# Nanobody variants against a halobacterial DUF2267 protein

The target is a DUF2267 domain-containing protein from Halobacteria.

Target sequence: MQYDDVIGEVQHGAQLDSREAALSISRATLTTLSERIQPGEAENLGAQLPEELGRFLEDVDDVERFEFEEFIDRVSERSEVGEDDRADAAFHAQIVMEVVTEAVEPGAIDDVRDQLPTDEGYGDLFELAEQEESPR

Starting nanobody, numbered sequentially along the chain: EVQLVESGGGLVQPGGSLTLSCAASGFTISKSNMAWYRQAPGKKRELVAAIFIAGYALYMDSVKGRFTISRDNAKNSVYLQMNSLRAEDTAVYYCARKVFGTGGIGSWGQGTLVTVSS

This is the structural model for those sequences.
């Protein structure tokens, strides 16, 4: 998928007013993901995305283990889509991951998911991507 | 036509408990993120708790350890168990479906009033 296609799908899925807002939640989600998964998997995923987005997954210096609640908090703090609550931030991350899952090879997503334990709450991060039909 | 109907609100003393219920119709709650919000007089509506499709639950800091969100897919209903209630928990509580279409909220209930007063 091209950059405009990815951002357009994020904007539509998250019902955002602008492409800038869609980029903001995509950046927030991908940057947070890069801090949680091994650099090799982040680079492999980023290489399959448009360069404008894949760069948020490159050159990660600090990888940390944290549960889904902290993931949501980081996405919320990094998102600049106005006043956002944590349930909205989680929904935005779910939409971004749904679009990313459609844009890349299944093996790249499977490798990322293997690093994100469901007993730490990460099962819901990919739940929209698991459905046969997206909510929208 | 999605409908969300809250019930279970009332007057309770500090330290007491209440269980709020949200009956959903027009959609299957197991396929949606669901949330409870509250609004006290003169304040913004705020997120209290959310339960996600795979069962992950998220709480605002001030209610962690006191409130529990749950759902019963067979009854198509969402619940909020509120324990150790405090005066600051006094508000109208709203059930919401978190989907795209309204900034992540697809539908609201009419709300149920919880008053915590001695």
């Amino acid at each position: 998928m091209q950059y405009d296609d990815v951002i357009g799908e994020v904007q539509h899925g998250a019902q955002l007013d602008s492409r800038e807002a869609a980029l903001s939640i995509s950046r927030a989600t991908l940057t947070t993901l890069s801090e949680r998964i091994q650099p090799g998997e982040a680079e492999n995923l980023g290489a399959q995305l448009p360069e404008e987005l894949g760069r948020f997954l490159e050159d990660v210096d600090d990888v940390e283990r944290f549960e889904f609640e902290e993931f949501i908090d980081r996405v919320s703090e990094r998102s600049e889509v106005g006043e956002d609550d944590r349930a909205d931030a989680a929904f935005h991350a779910q939409i971004v991951m749904e679009v990313v899952t459609e844009a890349v090879e299944p093996g790249a997503i499977d490798d990322v998911r293997d690093q994100l334990p469901t007993d730490e709450g990460y099962g819901d991060l990919f739940e929209l991507a698991e459905q046969e039909e997206s909510p929208r | 036509e999605v409908q969300l109907v809250e019930s279970g609100g009332g007057l309770v003393q500090p330290g007491g408990s209440l269980t709020l219920s949200c009956a959903a119709s027009g959609f299957t709650i197991s396929k949606s993120n669901m949330a409870w919000y509250r609004q006290a007089p003169g304040k913004k509506r705020e997120l209290v708790a959310a339960i996600f499709i795979a069962g992950y639950a998220l709480y605002m800091d001030s209610v962690k350890g006191r409130f529990t969100i749950s759902r019963d897919n067979a009854k198509n209903s969402v619940y909020l168990q509120m324990n150790s209630l405090r005066a600051e928990d006094t508000a109208v509580y709203y059930c919401a479906r978190k989907v795209f279409g309204t900034g992540g909220i697809g539908s609201w209930g009419q709300g149920t009033l919880v008053t915590v007063s001695s």

All structures here are computed, and each outcome reflects a prediction about the interface rather than a measured affinity.

## 1. F52→V and L58→F

Both substitutions lie in the binder's CDR2, where F52 rests against target F68, A90 and D124, and L58 against target I72 and R86. The modelled interface deteriorates sharply, so the starting design remains the current lead. The variant has no reliable pose. Valine may leave a cavity or phenylalanine may crowd its neighbours, but the pair does not separate these effects.

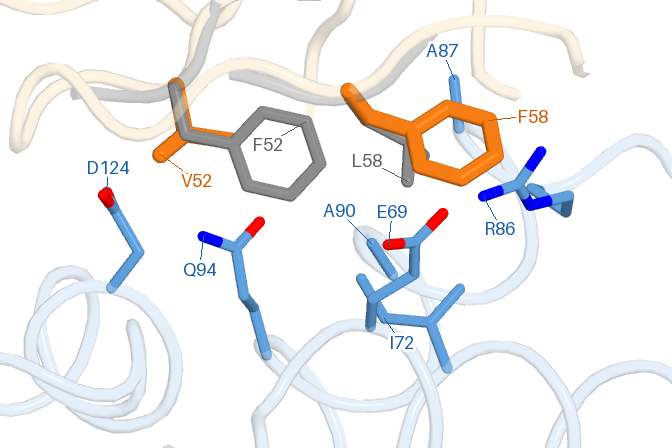
F52→V and L58→F overlaid on the earlier pose, with old side chains gray, new ones orange, and target residues including I72, R86, A90 and D124 blue. Each close-up shows one of several predicted models, with close polar atoms joined by dashes; the text counts only contacts that most of the models share.

## 2. I53→T and G55→K

In CDR2, I53 and G55 both hydrogen-bond to target D124 through their backbones, and I53 also touches target E127. Together the substitutions are expected to hurt, and neither is kept. T53 retains its backbone bond, adds another to D124 and meets target A129, while binder Y56 gains target E120. K55, however, only grazes D124. Glycine may permit a turn that lysine adopts less easily, though the threonine could also contribute.

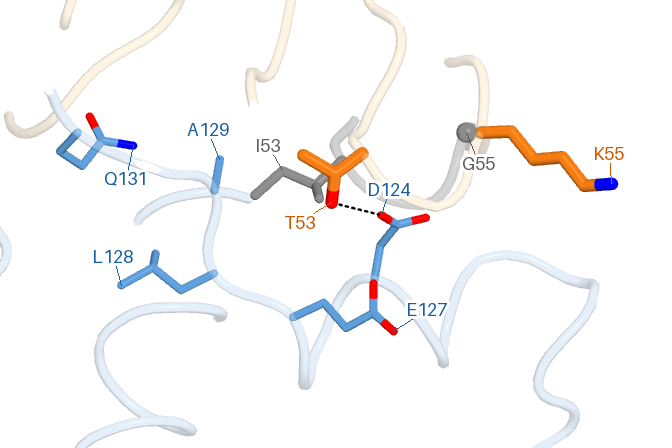
I53→T and G55→K beside target D124, E127 and A129.

## 3. F52→R, A54→Y and F100→Y

Binder F52 covers target F68, A90 and D124, and A54 makes a backbone hydrogen bond to D124. In CDR3, F100 touches target G13, Q15, F91, P135 and R136. A large deterioration of the modelled interface follows, and the current lead stands. No dependable placement emerges. Burying arginine in a largely nonpolar site is one plausible cause among the three changes.

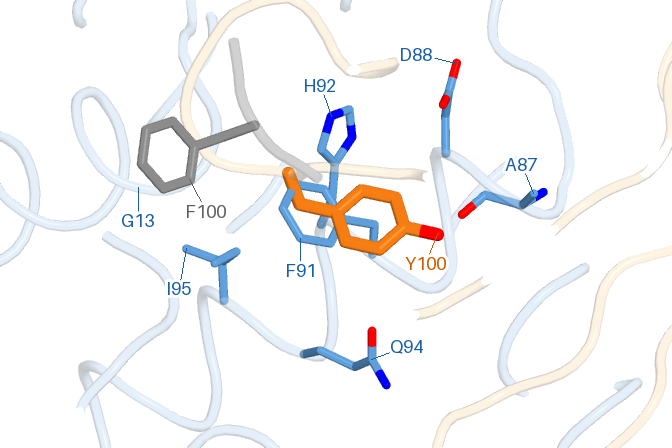
F100→Y overlaid on the earlier pose, near target G13, F91 and I95.

## 4. K31→I and A54→S

K31 in CDR1 only brushes target Q131, while A54 in CDR2 lies against target D124 and bonds to it through the backbone. The modelled interface deteriorates, and the pair is dropped. I31 makes a backbone hydrogen bond with target E130, and S54 adds a bond to D124. But the pose shifts, separating binder G55 from its bond to D124 and binder Y56 from target E69. These losses may outweigh the local gains.

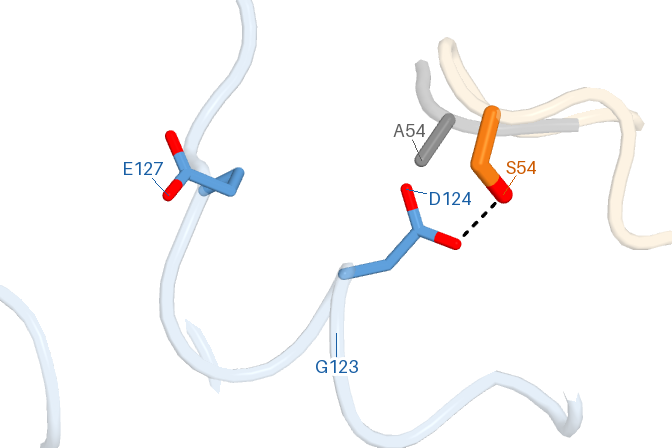
A54→S with target G123, D124 and E127.

## 5. L58→Y

This variant changes only the CDR2 leucine that contacts target I72 and R86. The substitution is expected to hurt badly and is not carried forward. The complex cannot be modelled with confidence. A rigid aromatic ring is probably too large here, which would also fit the phenylalanine in variant 1.

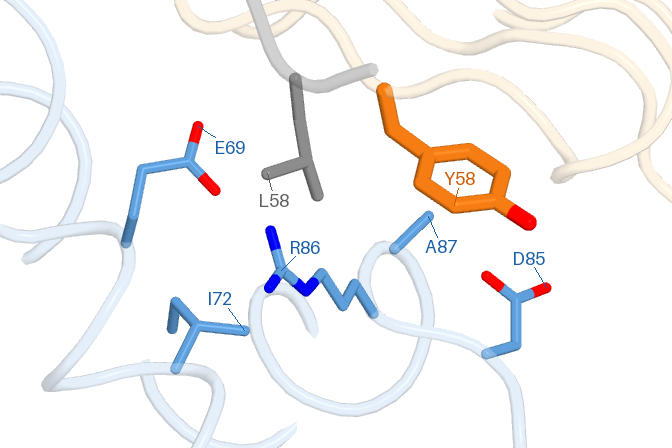
L58→Y among target E69, I72, R86 and A87.

## 6. S32→Y, L58→V and K98→Y

S32 in CDR1 has no steady partner, L58 in CDR2 touches target I72 and R86, and K98 in CDR3 forms a salt bridge with target D88. The modelled interface improves, and this variant becomes the current lead.

Y32 reaches target E130, V58 sits against target R86 and A87, and Y98 touches A87 while hydrogen-bonding to the side chain and backbone of D88. The pose shifts, adding CDR2 packing but breaking hydrogen bonds from binder N33 to target Q94 and from binder Y37 to target D85. The tyrosines may cover more surface while compact valine lets CDR2 settle, although none can be credited alone.

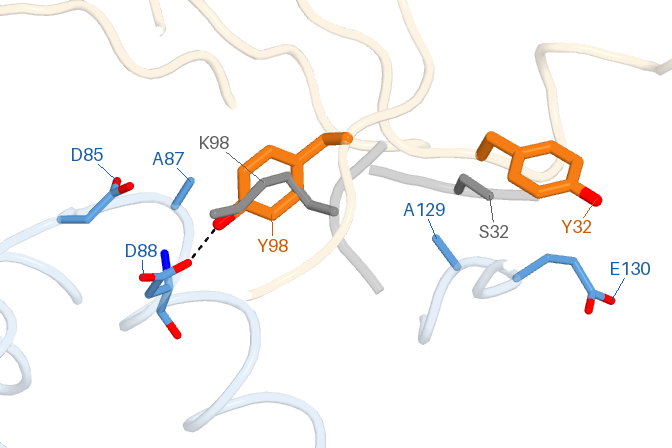
K98→Y and S32→Y with target A87, D88, A129 and E130.

## 7. F52→H

In the current lead, binder F52 contacts target A87, A90, Q94 and D124. With histidine there, the modelled interface deteriorates severely, so phenylalanine stays. There is no trustworthy pose to inspect. Histidine is also a flat ring, but smaller and more polar, which suggests that ring shape alone does not satisfy this site.

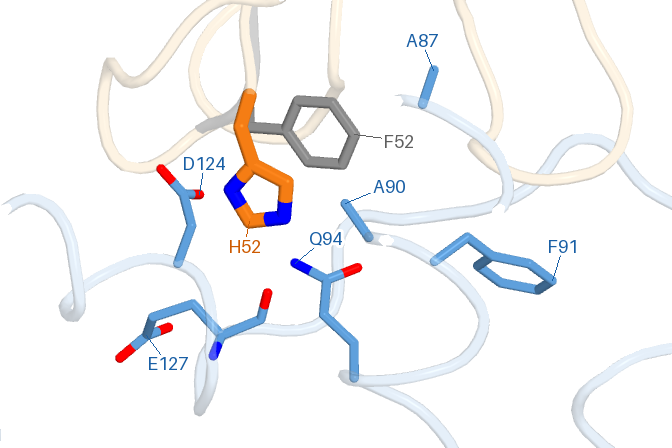
F52→H overlaid on the earlier pose, near target A87, A90, Q94 and D124.

## 8. F100→M

F100 in CDR3 now lies against target D88, F91 and H92. Methionine is expected to hurt, and the current lead is unchanged. M100 touches the same three residues, though a flexible chain may cover them less well than a ring. Elsewhere, binder N33 regains its bond to target Q94 and binder R97 loses a salt bridge with target E132. The contacts give no clear explanation.

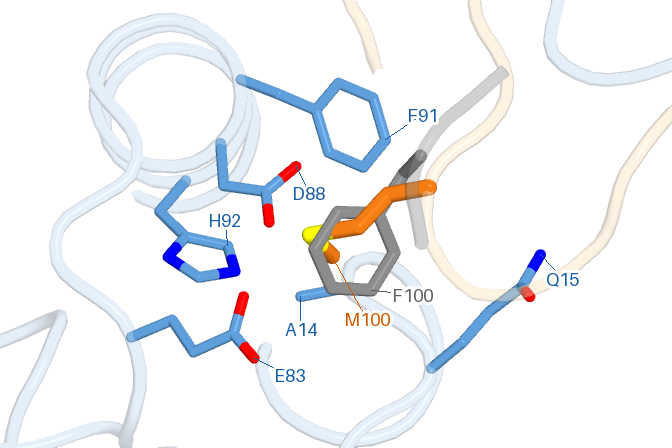
F100→M beside target D88, F91 and H92.

## 9. F100→Y

This substitution adds a hydroxyl to the same CDR3 ring, which rests on target D88, F91 and H92. It is expected to help and joins the current lead. Y100 moves to target G13 and I95, and binder Y98 gains packing against D88. The polar tip may favor this different seat for the ring. The salt bridge from binder R97 to target E132 disappears here too, so its loss alone is unlikely to explain variant 8.

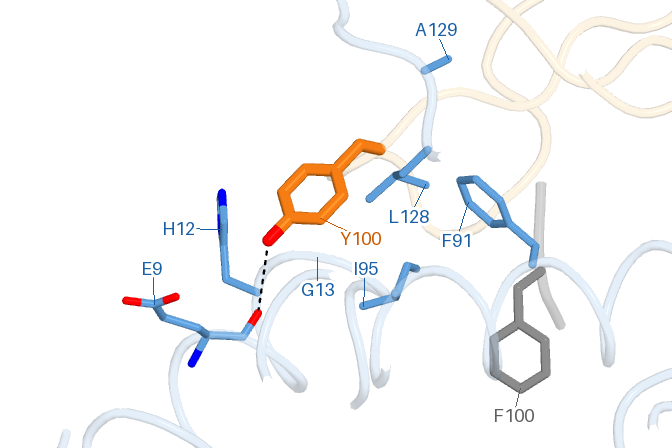
F100→Y with the old binder overlaid on the new pose, near target G13, F91 and I95.

## 10. G26→L

G26 in CDR1 makes a backbone hydrogen bond to target S134. The modelled interface deteriorates with leucine, and glycine is retained. L26 finds no lasting contact. In the shifted pose, binder R97 recovers target E132, but binder D61 loses a salt bridge with target R86 and binder Y98 loses packing on target D88. Leucine may restrict a backbone shape that glycine allows.

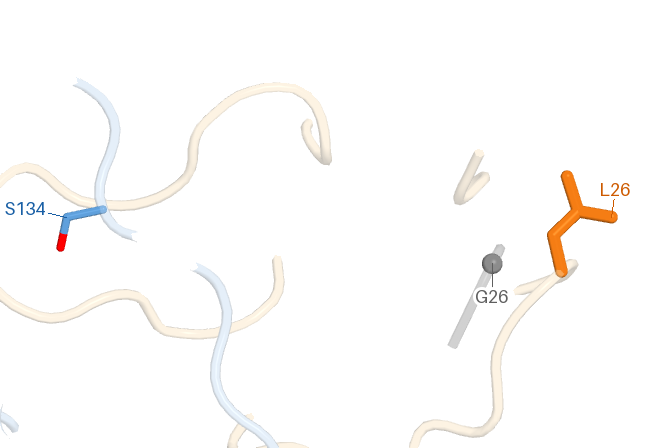
G26→L and target S134.

## 11. Y32→R

Y32 in CDR1 lies along target E130 and Q131 and hydrogen-bonds to the backbone of target E130 and E132. Replacing it is expected to hurt, so the tyrosine stays. R32 keeps only the packing on E130 and forms no salt bridge, despite the nearby glutamates. The pose also shifts, parting binder D61 from target R86. Tyrosine's shape and backbone bonds appear more useful here than a complementary charge.

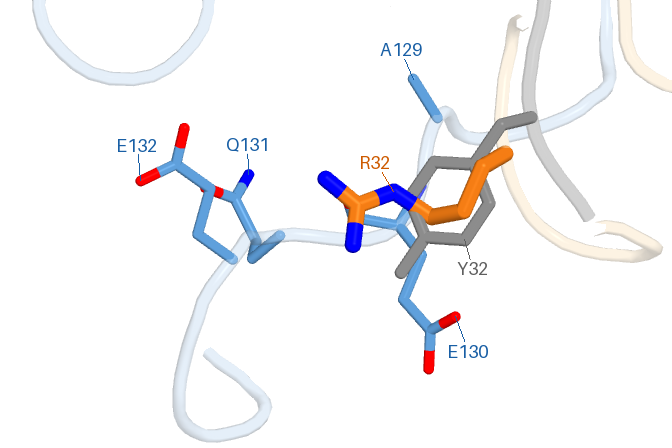
Y32→R alongside target A129, E130, Q131 and E132.

## 12. K31→L, F52→Y and G101→T

Binder K31 now forms a salt bridge with target E132, and F52 nestles against target F68, I72, A90 and D124. G101 in CDR3 bonds backbone to backbone with target G13. The modelled interface deteriorates greatly, and all three substitutions are discarded.

In a shifted pose, L31 trades the salt bridge for packing and a backbone bond at target E130. Y52 bonds to the backbone of target A87 but leaves F68 and I72, while T101 leaves G13 for target D85 and D88. The new polar contacts probably do not repay the lost packing and anchoring, though each substitution's share is unknown.

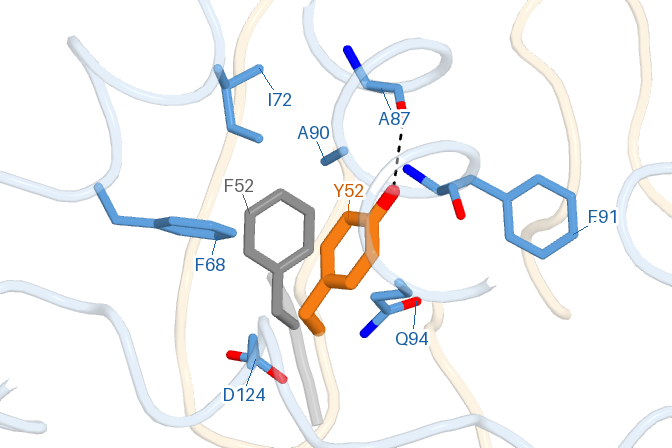
F52→Y among target F68, I72, A87, A90 and D124.

## 13. F52→N

A small amide replaces the CDR2 ring that touches target F68, I72, A90 and D124. This is expected to hurt severely, leaving the current lead in place. The prediction settles on no convincing arrangement. Like histidine, asparagine probably offers too little nonpolar surface and brings polar groups that are costly to bury.

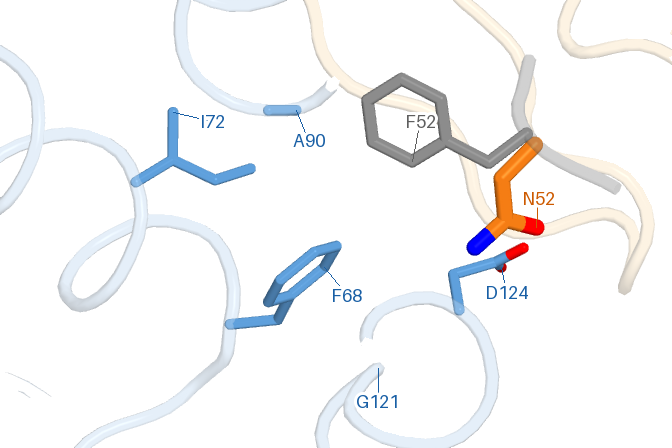
F52→N overlaid on the earlier pose, near target F68, I72, A90 and D124.

## 14. F52→V and Y98→Q

Two binder rings are replaced: F52, against target F68, I72, A90 and D124, and Y98, against target A87, D88 and F91. The result is a steep deterioration of the modelled interface, and neither change is kept. No new contacts can be assigned reliably. Valine may be too short and glutamine may give up useful packing, but as in variant 1, the valine is not tested alone.

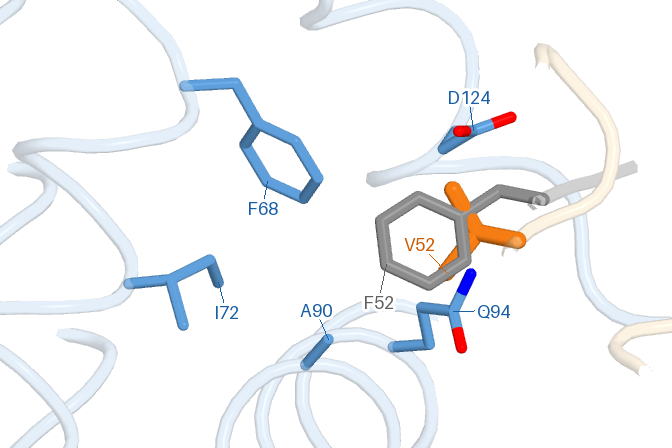
F52→V with target F68, I72, A90 and D124.

## 15. I29→V and Y100→R

I29 in CDR1 has no consistent contact with the target, while Y100 in CDR3 touches target G13 and I95. The modelled interface improves, and both substitutions pass into the current lead.

V29 likewise has no steady partner. R100 extends to target E98, L128 and Q131, and framework L47 gains contact with target R86. Arginine's long chain and positive tip may suit this partly nonpolar, partly acidic patch, although no salt bridge appears. It is the likelier contributor, but an indirect effect of V29 on the loop cannot be excluded.

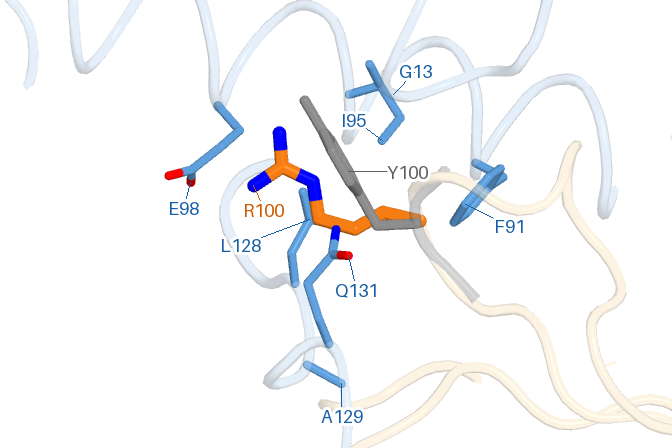
Y100→R with target G13, I95, E98, L128 and Q131.

## 16. F52→S, Y56→S and G103→E

Binder F52 contacts target F68, I72, A90 and D124. Its CDR2 neighbour Y56 spans target F68, E69, E120 and G121, with hydrogen bonds to E69 and D124, while G103 in CDR3 just skims target A14 and Q15. The combination is expected to hurt greatly and is set aside. The binder's position becomes uncertain. Removing both rings probably empties the contact around F68, and an extra glutamate may be unwelcome on this acidic target.

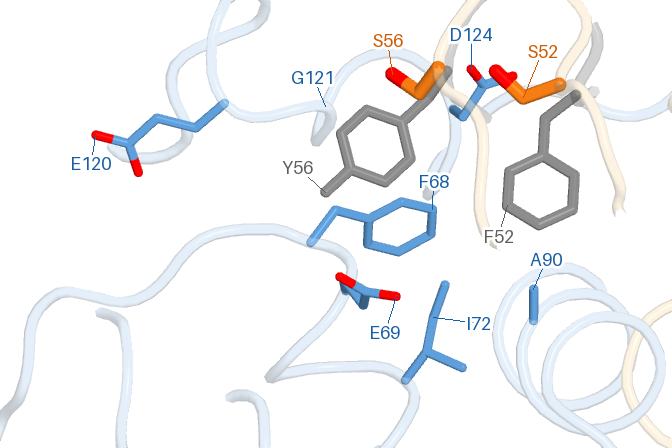
Y56→S and F52→S overlaid on the earlier pose, near target F68, E69, I72 and D124.

## 17. F52→M

Methionine takes the place of the CDR2 phenylalanine against target F68, I72, A90 and D124. The modelled interface is about as good as before, and the current lead keeps F52. M52 holds F68, A90 and D124 and adds target Q94, while binder Y56 takes over contact with I72. Packing is lost between Y56 and target E120, and between binder Y32 and target A129. The site seems to need nonpolar bulk and reach more than aromaticity.

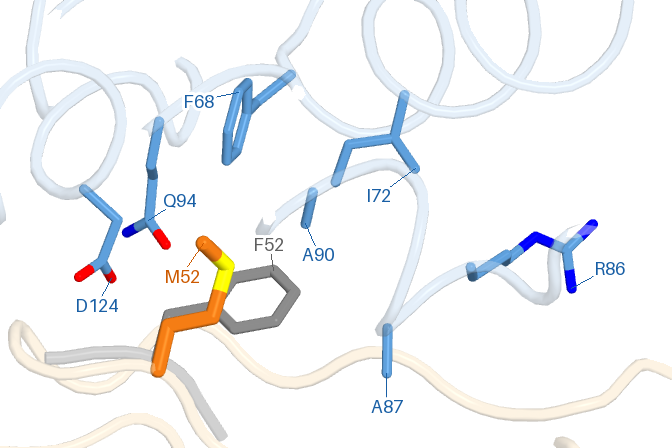
F52→M among target F68, I72, A90, Q94 and D124.

## The best design and what the target favors

Variant 15 is the best overall. It carries I29→V, S32→Y, L58→V, K98→Y and F100→R, and its interface is confidently modelled and greatly improved over the start.

Final sequence: EVQLVESGGGLVQPGGSLTLSCAASGFTVSKYNMAWYRQAPGKKRELVAAIFIAGYAVYMDSVKGRFTISRDNAKNSVYLQMNSLRAEDTAVYYCARYVRGTGGIGSWGQGTLVTVSS

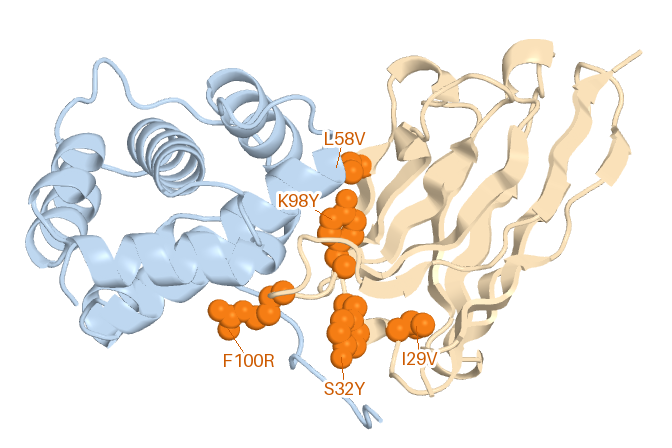
The final complex, with the target pale blue, the binder pale orange and side chains that differ from the start as orange spheres.

The predictions favor an interface built around CDR2. Binder position 52 needs a large nonpolar side chain, phenylalanine or methionine, against target F68 and A90. The backbone of binder residues 53 to 56 holds target D124, with the Y56 ring over target F68 and E69. Binder position 58 suits an aliphatic residue such as valine or leucine. In the final model, framework D61 and K64 add salt bridges to target R86 and E69.

Around this core, the predictions favor tyrosine at binder position 32, beside target E130. Tyrosine at 98, facing target D88, and arginine at 100, facing target E98, also belong to the preferred design, though each arrives with other substitutions.

The changes to avoid in the binder are small or polar residues at 52, aromatic rings at 58, arginine at 32, methionine at 100 and leucine at 26. Combined variants also suggest keeping G55 and G101, whose backbones bond to the target.